Designing an antibody Fv against a Sphingomonadaceae glutathione S-transferase-like protein

The site on this glutathione S-transferase-like protein offers few large side chains to grip. Much of it is alanine, valine and glycine, in helices and adjoining loops, with charged residues scattered among them. An antibody must cover this largely nonpolar surface while accommodating its charges and exposed backbone groups. All structures and outcomes below are model predictions, and none has been checked by experiment.

Target sequence: MIEAFRPVLYLKSTCPHCLKLRIFLLEAGLLERFDQRIFTQGDDAEAAIRADLAAHFDKVTFPAVQYEPGRFMKDSDAIIAHYAAVAGVDVEGLPIFAAYAQGVLPKYMETRRELTALKQDA

Starting Fv: VH: EVQLVQSGAEVKKPGESLKISCKGSGYTFTSFFIGWVRQMPGKGLEWMGVISPRYDYIRYSPSFQGQVTISADKSISTAYLQWSSLKASDTAMYYCARIDTSAYRRDYHDGMDVWGKGTTVTVSS VL: QSVLTQPPSASGTPGQRVTISCSGSSSNIEKLDIYWYQQLPGTAPKLFIYRDDKRPSGVPDRFSGSKSGTSASLAISGLRSEDEADYYCAASDFFIPDWVFGTGTKVTVL

Predicted complex (target, then binder):
Amino acid sequence: MIEAFRPVLYLKSTCPHCLKLRIFLLEAGLLERFDQRIFTQGDDAEAAIRADLAAHFDKVTFPAVQYEPGRFMKDSDAIIAHYAAVAGVDVEGLPIFAAYAQGVLPKYMETRRELTALKQDA
Amino acid sequence: EVQLVQSGAEVKKPGESLKISCKGSGYTFTSFFIGWVRQMPGKGLEWMGVISPRYDYIRYSPSFQGQVTISADKSISTAYLQWSSLKASDTAMYYCARIDTSAYRRDYHDGMDVWGKGTTVTVSS
Amino acid sequence: QSVLTQPPSASGTPGQRVTISCSGSSSNIEKLDIYWYQQLPGTAPKLFIYRDDKRPSGVPDRFSGSKSGTSASLAISGLRSEDEADYYCAASDFFIPDWVFGTGTKVTVL
């Protein structure tokens, strides 16, 4: 059946993987084609967003997307790969996305891992 | 300059296999999708499916899922449509067409803007 | 299965205006982008209208597309003998590339 469908993004405002997805979609010119449901931890939107995703996933994580009617996926890299494929986006041609995904984010995650290791050894 | 060159006409018997080709030239092959369209004799156009050669992303029309195989070899800018066992009802003209569905490029055309001339496939006993 | 329905035929004399409708089984064709293809006898289709009302370079301005919430239309003004062809509307979702063609309209120039 032909019907217009706007995919729905489910986002946590402070999540670094959510930001990775948002940067990809913005630089690729795709972001305006999505409806966005976004919350900050503890705000009025959080409970409803989590409840909607809990109907479709055993574990609720962010980001997630309803990419077709009744069909959901999560994991930021899987979502990026999906939309790069269906929209024909050359990911290697996105320098702002690359700076975050290959530079800033890996260094942040390395620092977090080192901090966690120090706390466990203490 | 932009062209899709399809392989020549085929005459086959039921049960035989067939792979027909669609070679793109004059553009960056991996920047566009290739779609396949069937037209049975005296009938309208039927959508079969699409491939993105960059990601090897393939989507079939429900009517053709499991009936054909769509593939591409991006090293030679060529897409393929393949049957493992032809039926008489596969007798038709088969077109390939280039598709730009990406709205992020300034000069995009998001329809089937370039078509091959078609490959006639005749399947008879 | 989605169907875009067109009248099977339309005709006119040279110089007349011919209009071809395209309607979907769903009530909200307004949310879809509509495309039109011309197929001259014995040839591949050629894109004539994209995104409802836009013409590619090389398509005469006597061809025009329009869309309402219930149907889309292709109009051919100043009909010429070279316009005798089959015309197909088409639609697809942006992220779900399942193209659907209309049933086709044969235009005859009398």

Numbering is sequential along each chain. Antibody residues are marked HC (heavy chain) or LC (light chain), and unmarked residues belong to the target. Each candidate is made from, and compared with, the best design so far, called the reference.

In the starting design, HC Phe33, HC Tyr55 and HC Tyr57 cover the stretch from Ala84 to Val89, while HC Arg54 and HC Arg59 form salt bridges with Asp90 and Glu68. LC Phe94 and LC Phe95 lie around Arg33, and other LC residues meet the target's N-terminus.

1. Two changes are made in CDR-H3: HC threonine 101 to lysine and HC tyrosine 104 to arginine. Predicted affinity rises sharply. The threonine has no stable contact, whereas the longer lysine reaches Ala87. The arginine keeps the tyrosine's contact with Ala28, adds Leu94, and hydrogen-bonds to the backbone of Glu27 and Gly93. Long basic side chains plausibly suit this region because their carbon stems can pack while their tips reach backbone oxygens, although the credit cannot be divided between the two. Both are carried forward.

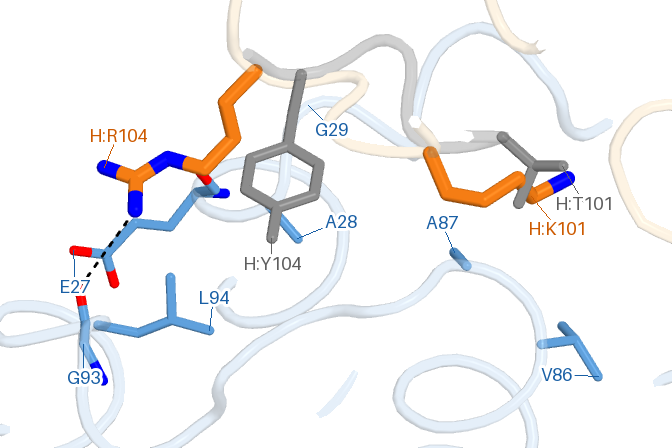
HC tyrosine 104 to arginine and HC threonine 101 to lysine near Glu27, Ala28, Ala87, Gly93 and Leu94, with old side chains gray, new ones orange and target residues blue. Dashes in these pictures mark polar contacts in a single prediction; the text follows the consensus of the predictions, so the two can differ.

2. This candidate combines HC tyrosine 55 to asparagine in CDR-H2 with LC serine 92 to tyrosine and LC valine 100 to leucine in CDR-L3. It underperforms badly in silico and is set aside. The original tyrosine lies on Ala84 and Ala85 and hydrogen-bonds to the backbone of Val89 and Val91, but the short asparagine only grazes Ala85. LC Tyr92 finds no stable partner, and LC Leu100 meets Ile2 as the valine does. Other contacts also disappear, including that of HC Phe33 with Val86. Losing the HC Tyr55 ring is the likeliest cause.

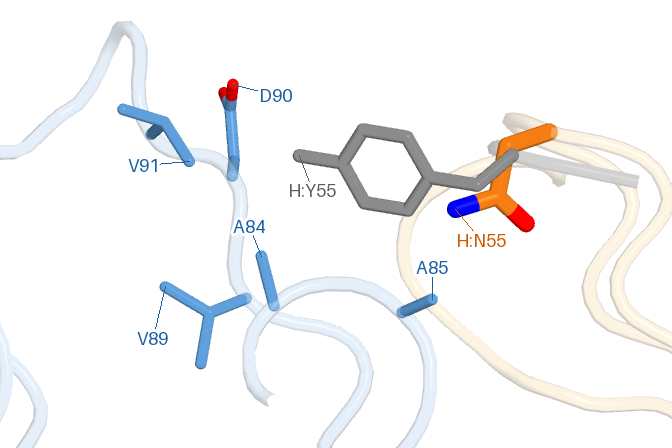
HC tyrosine 55 to asparagine, with Ala84, Ala85, Val89 and Val91.

3. The changes are HC serine 52 to asparagine, LC asparagine 28 to isoleucine and LC isoleucine 96 to lysine. The modelled interaction gets stronger. In CDR-H2, the asparagine hydrogen-bonds to the backbone of Ala85, which the serine only brushes. In CDR-L1, the isoleucine replaces faint contacts with nonpolar packing on Ile2. LC Lys96 rests against Glu68 like its predecessor, without a salt bridge. The gains appear to outweigh the loss of the HC Arg59 salt bridge to Glu68 and of a hydrogen bond from LC Asp93 to the Phe5 backbone. All three changes enter the reference.

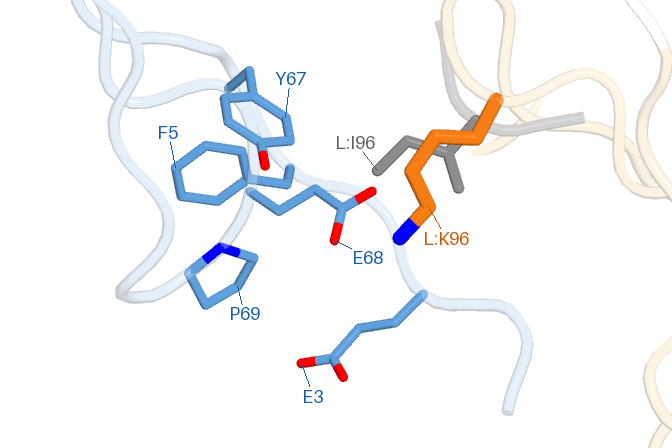
LC isoleucine 96 to lysine, with Glu3, Phe5, Tyr67 and Glu68.

4. HC phenylalanine 32 to tyrosine is combined with HC alanine 103 to proline and LC proline 97 to valine. Predicted affinity is essentially unchanged. HC position 32, in CDR-H1, has no lasting contact with either ring. HC Pro103 packs against Leu30, where the alanine only skims Ala28 and Gly29, and LC Val97 newly reaches Val86. The contacts do not explain why this added packing brings no benefit. The reference stands.

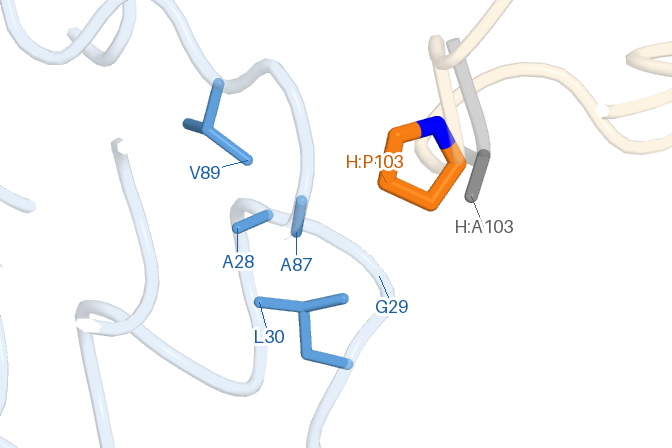
HC alanine 103 to proline, with Ala28, Gly29, Leu30 and Val89.

5. In CDR-L3, LC lysine 96 to leucine accompanies LC proline 97 to valine. The candidate performs about as well as the reference in silico and is not adopted. Leucine takes over the contact with Glu68, valine meets Val86, and the HC Arg59 salt bridge and LC Asp93 hydrogen bond return. Recovering these may offset the loss of a positive charge near Glu68.

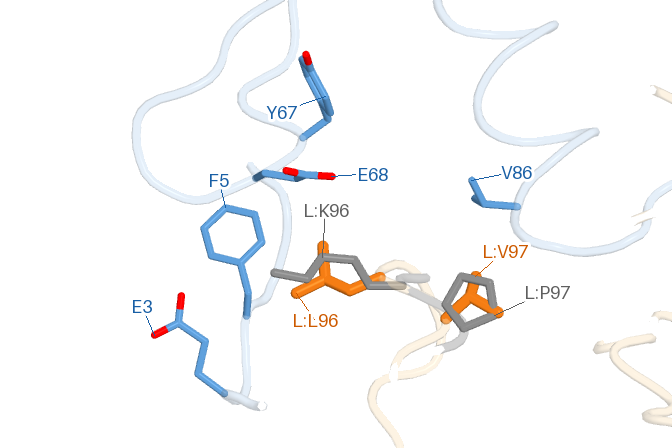
LC lysine 96 to leucine and LC proline 97 to valine, with Phe5, Glu68 and Val86.

6. The same loop receives LC serine 92 to glutamine and LC phenylalanine 95 to leucine. Together they are expected neither to help nor to hurt, so the reference stays. Glutamine, like serine, hardly reaches Ile2. Leucine gives up Leu30 but retains the phenylalanine's contacts with Pro7, Arg33, Phe34 and Tyr83, while a few new contacts form elsewhere. This patch seems to accept an aliphatic side chain in place of a ring.

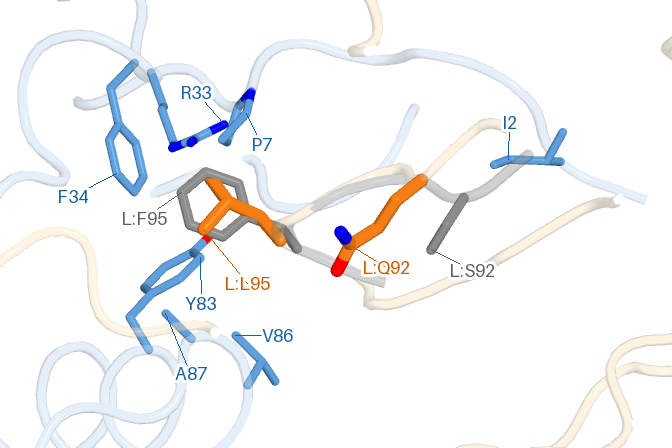
LC phenylalanine 95 to leucine and LC serine 92 to glutamine, with Ile2, Pro7, Arg33, Phe34 and Tyr83.

7. The next candidate pairs HC phenylalanine 33 to glutamine, in CDR-H1, with HC tyrosine 57 to phenylalanine, in CDR-H2. Predicted affinity falls steeply, and both are discarded. HC Phe57 preserves the packing on Ala85 and Val86. HC Gln33, however, trades the ring's packing on Val86 and Gly88 for a hydrogen bond to the Val86 backbone. Glycine has no side chain and lets a flat ring approach closely, an advantage that a polar contact probably cannot replace.

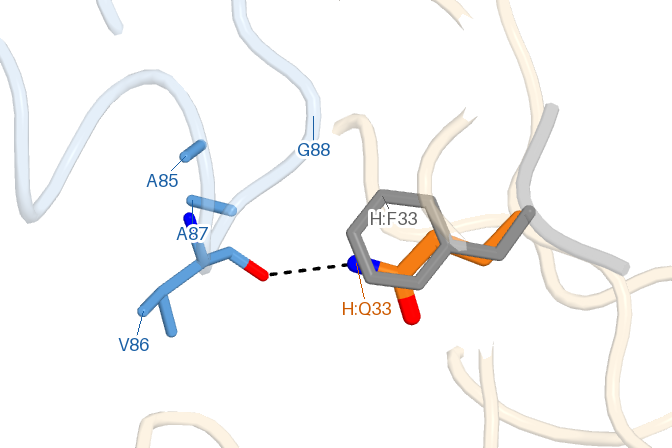
HC phenylalanine 33 to glutamine, with Ala85, Val86, Ala87 and Gly88.

8. HC tyrosine 55 to methionine is tried with HC arginine 105 to leucine. The pair is expected to reduce affinity and is dropped. Methionine still covers Ala84 and Ala85, but it has no hydroxyl, and the hydrogen bonds to Val89 and Val91 vanish. HC position 105, in CDR-H3, makes no stable contact before or after. This suggests that nonpolar bulk does only part of the tyrosine's job, though removing the arginine's charge could also contribute.

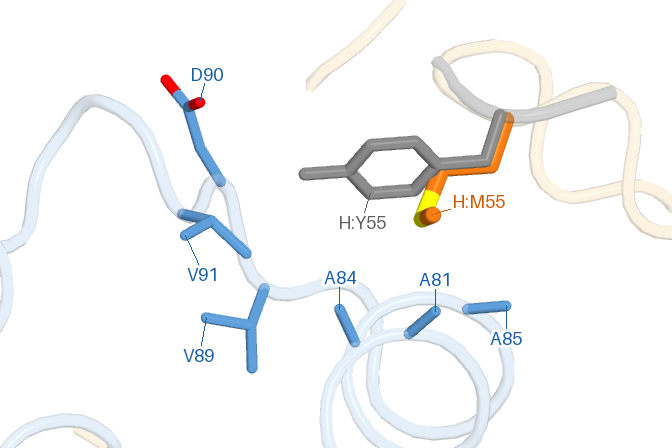
HC tyrosine 55 to methionine, with Ala84, Ala85, Val89 and Val91.

9. Three aromatic residues are exchanged: HC phenylalanine 33 to tyrosine, HC tyrosine 55 to phenylalanine and LC phenylalanine 95 to tyrosine. The candidate falls far behind in silico and is not kept. Its placement on the target is too uncertain for new contacts to be read. Chemically, it removes the hydroxyl available to the Val89 and Val91 backbone and adds hydroxyls to the rings lying against Val86 and Phe34. Any of these changes could be responsible.

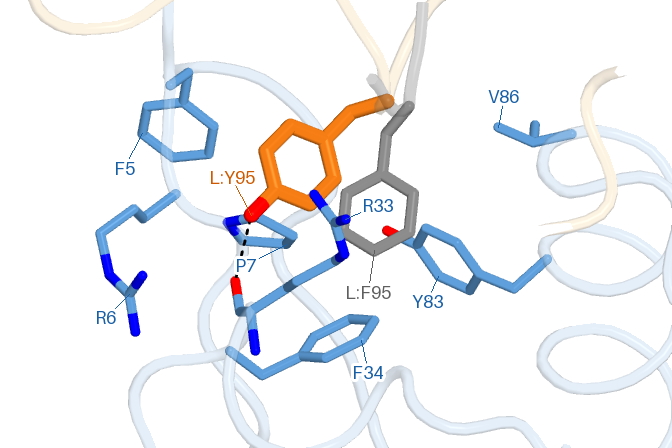
LC phenylalanine 95 to tyrosine, with Pro7, Arg33, Phe34 and Tyr83.

10. HC serine 102 to asparagine joins LC lysine 96 to leucine and LC proline 97 to valine. The modelled interaction is about as strong as before, and the reference remains. The LC pair behaves as in candidate 5, meeting Glu68 and Val86 and restoring the same polar contacts. Neither residue at HC position 102 engages the target, which fits the lack of any added effect.

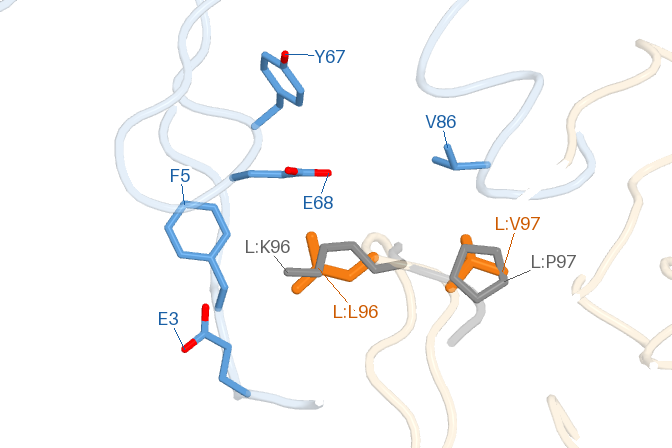
LC lysine 96 to leucine and LC proline 97 to valine, with Glu3, Tyr67, Glu68 and Val86.

11. Here HC tyrosine 55 to isoleucine is paired with LC phenylalanine 94 to tryptophan. The modelled interaction gets much weaker, so neither is retained. Tryptophan meets Leu30, Arg33 and Ala87 just as phenylalanine does. Isoleucine keeps only Ala85, losing Ala84 and the backbone hydrogen bonds. Next door, HC Arg54 gives up its salt bridge with Asp90 and bonds to the Val89 backbone instead. The tyrosine may therefore also help to position its neighbor.

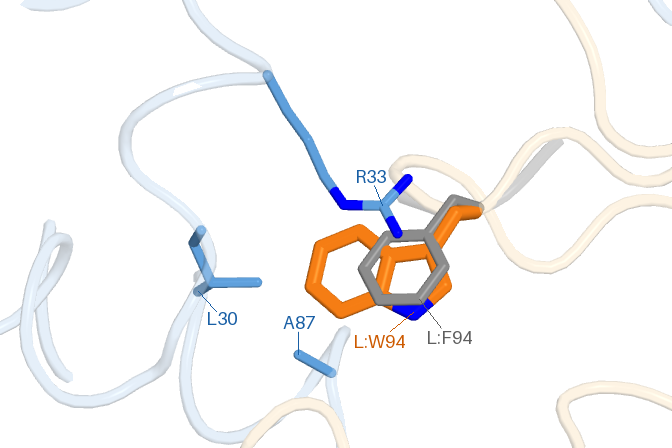
LC phenylalanine 94 to tryptophan, with Leu30, Arg33 and Ala87.

12. The changes are HC phenylalanine 33 to asparagine and, in CDR-H3, HC tyrosine 108 to phenylalanine. They are expected to hurt considerably, and the reference is unchanged. Asparagine scarcely reaches Val86 and leaves Gly88, while HC Phe108 lacks the hydroxyl that bonds to Arg33. HC Tyr55 also loses its bond to Val91, and LC Arg51 comes close to the like-charged Arg33. As in candidate 7, a polar residue seems a poor substitute for the HC Phe33 ring.

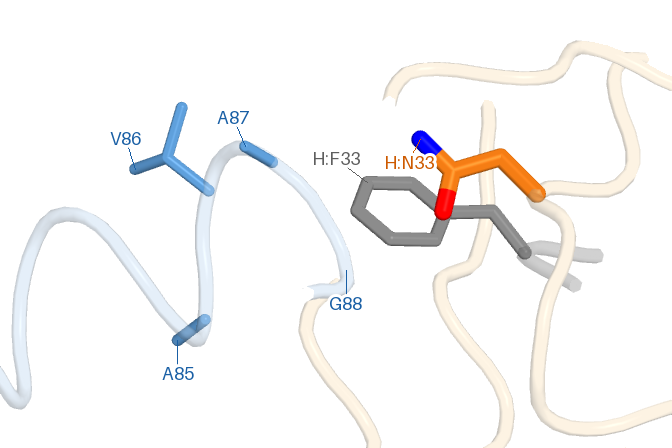
HC phenylalanine 33 to asparagine, with Val86, Ala87 and Gly88.

13. HC alanine 103 to proline is combined with LC aspartate 98 to threonine in CDR-L3. This candidate outperforms the reference in silico. Proline turns the alanine's glancing contacts into packing on Leu30 and Val89. Threonine settles against Ile2, which the aspartate hardly meets, and an uncharged side chain with a methyl group plausibly suits that nonpolar partner better. LC Asp93 and LC Pro97 also gain packing, on Ile2 and Val86 respectively. Since the proline appears in the neutral candidate 4 too, it cannot be credited alone. Both changes are carried forward.

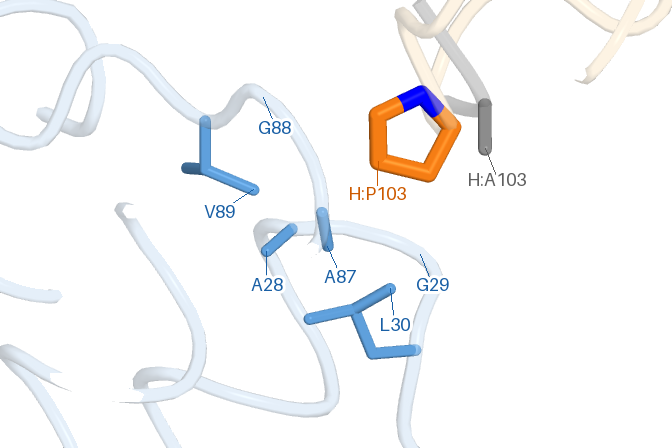
HC alanine 103 to proline, with Ala28, Gly29, Leu30 and Val89.

14. HC tyrosine 108 to phenylalanine is now paired with LC lysine 96 to leucine. Predicted affinity holds level, and the reference is kept. In this background HC Tyr108 has no stable contact to lose, and phenylalanine only brushes Arg33. LC Lys96 now hydrogen-bonds to the Met1 backbone, a contact that leucine exchanges for packing on Glu68. The tolerance of HC Phe108 here supports the inference that HC Asn33 is the main problem in candidate 12.

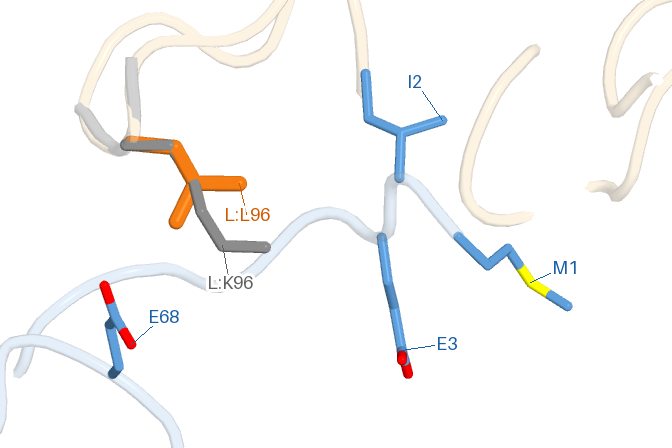
LC lysine 96 to leucine, with Met1, Ile2, Glu3 and Glu68.

15. HC histidine 109 to threonine, in CDR-H3, accompanies LC lysine 96 to leucine. No appreciable difference emerges in silico, and neither is adopted. Threonine loses only the histidine's faint contact with Arg33. Leucine again swaps the Met1 hydrogen bond for packing on Glu68, apparently an even trade.

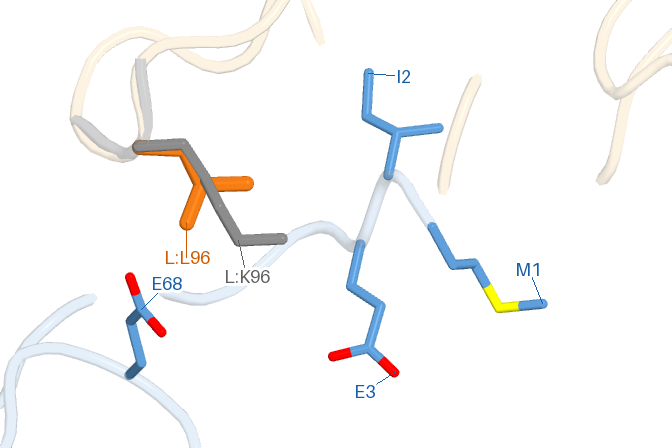
LC lysine 96 to leucine beside Met1, Glu3 and Glu68.

Candidate 13 is the best design overall, with a confidently modelled interface and a predicted affinity far above that of the start. It carries HC Asn52, HC Lys101, HC Pro103, HC Arg104, LC Ile28, LC Lys96 and LC Thr98.

Final Fv: VH: EVQLVQSGAEVKKPGESLKISCKGSGYTFTSFFIGWVRQMPGKGLEWMGVINPRYDYIRYSPSFQGQVTISADKSISTAYLQWSSLKASDTAMYYCARIDKSPRRRDYHDGMDVWGKGTTVTVSS VL: QSVLTQPPSASGTPGQRVTISCSGSSSIIEKLDIYWYQQLPGTAPKLFIYRDDKRPSGVPDRFSGSKSGTSASLAISGLRSEDEADYYCAASDFFKPTWVFGTGTKVTVL

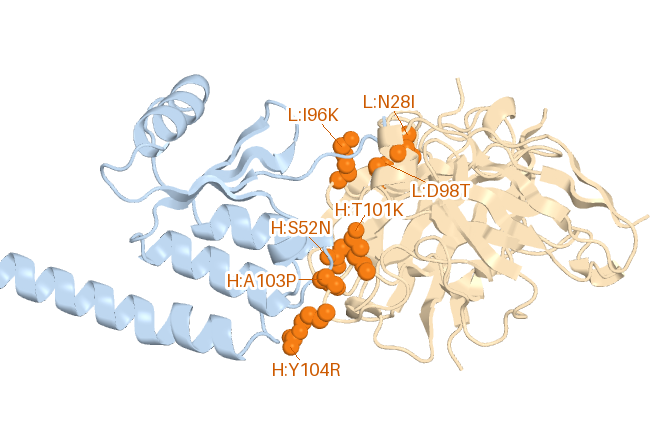
The final complex, with the target pale blue, the antibody pale orange and side chains that differ from the start as orange spheres.

For this target, the predictions favor phenylalanine at HC position 33, lying on Val86 and Gly88, and tyrosine at HC position 55, covering Ala84 and Ala85 while bonding to the Val89 and Val91 backbone. Every candidate that replaces either one underperforms, although each also carries other changes. Polar side chains at HC position 33, and shorter or purely nonpolar ones at HC position 55, are best avoided.

Around this core, the predictions favor long basic residues at HC positions 101 and 104, reaching Ala87 and Ala28, and asparagine at HC position 52, bonding to the Ala85 backbone. The best design also places proline at HC position 103 against Leu30 and Val89, and uncharged, branched residues at LC positions 28 and 98 against Ile2. These benefits are all seen in combination. Hydrophobic residues at LC positions 94 and 95 cover the patch around Arg33, while HC Arg54, HC Arg59 and HC Arg106 pair with Asp90, Glu68 and Glu32. LC position 96 accepts lysine or leucine, and the changes tried at HC positions 32, 102 and 109, which have little or no contact with the target, offer no predicted gain.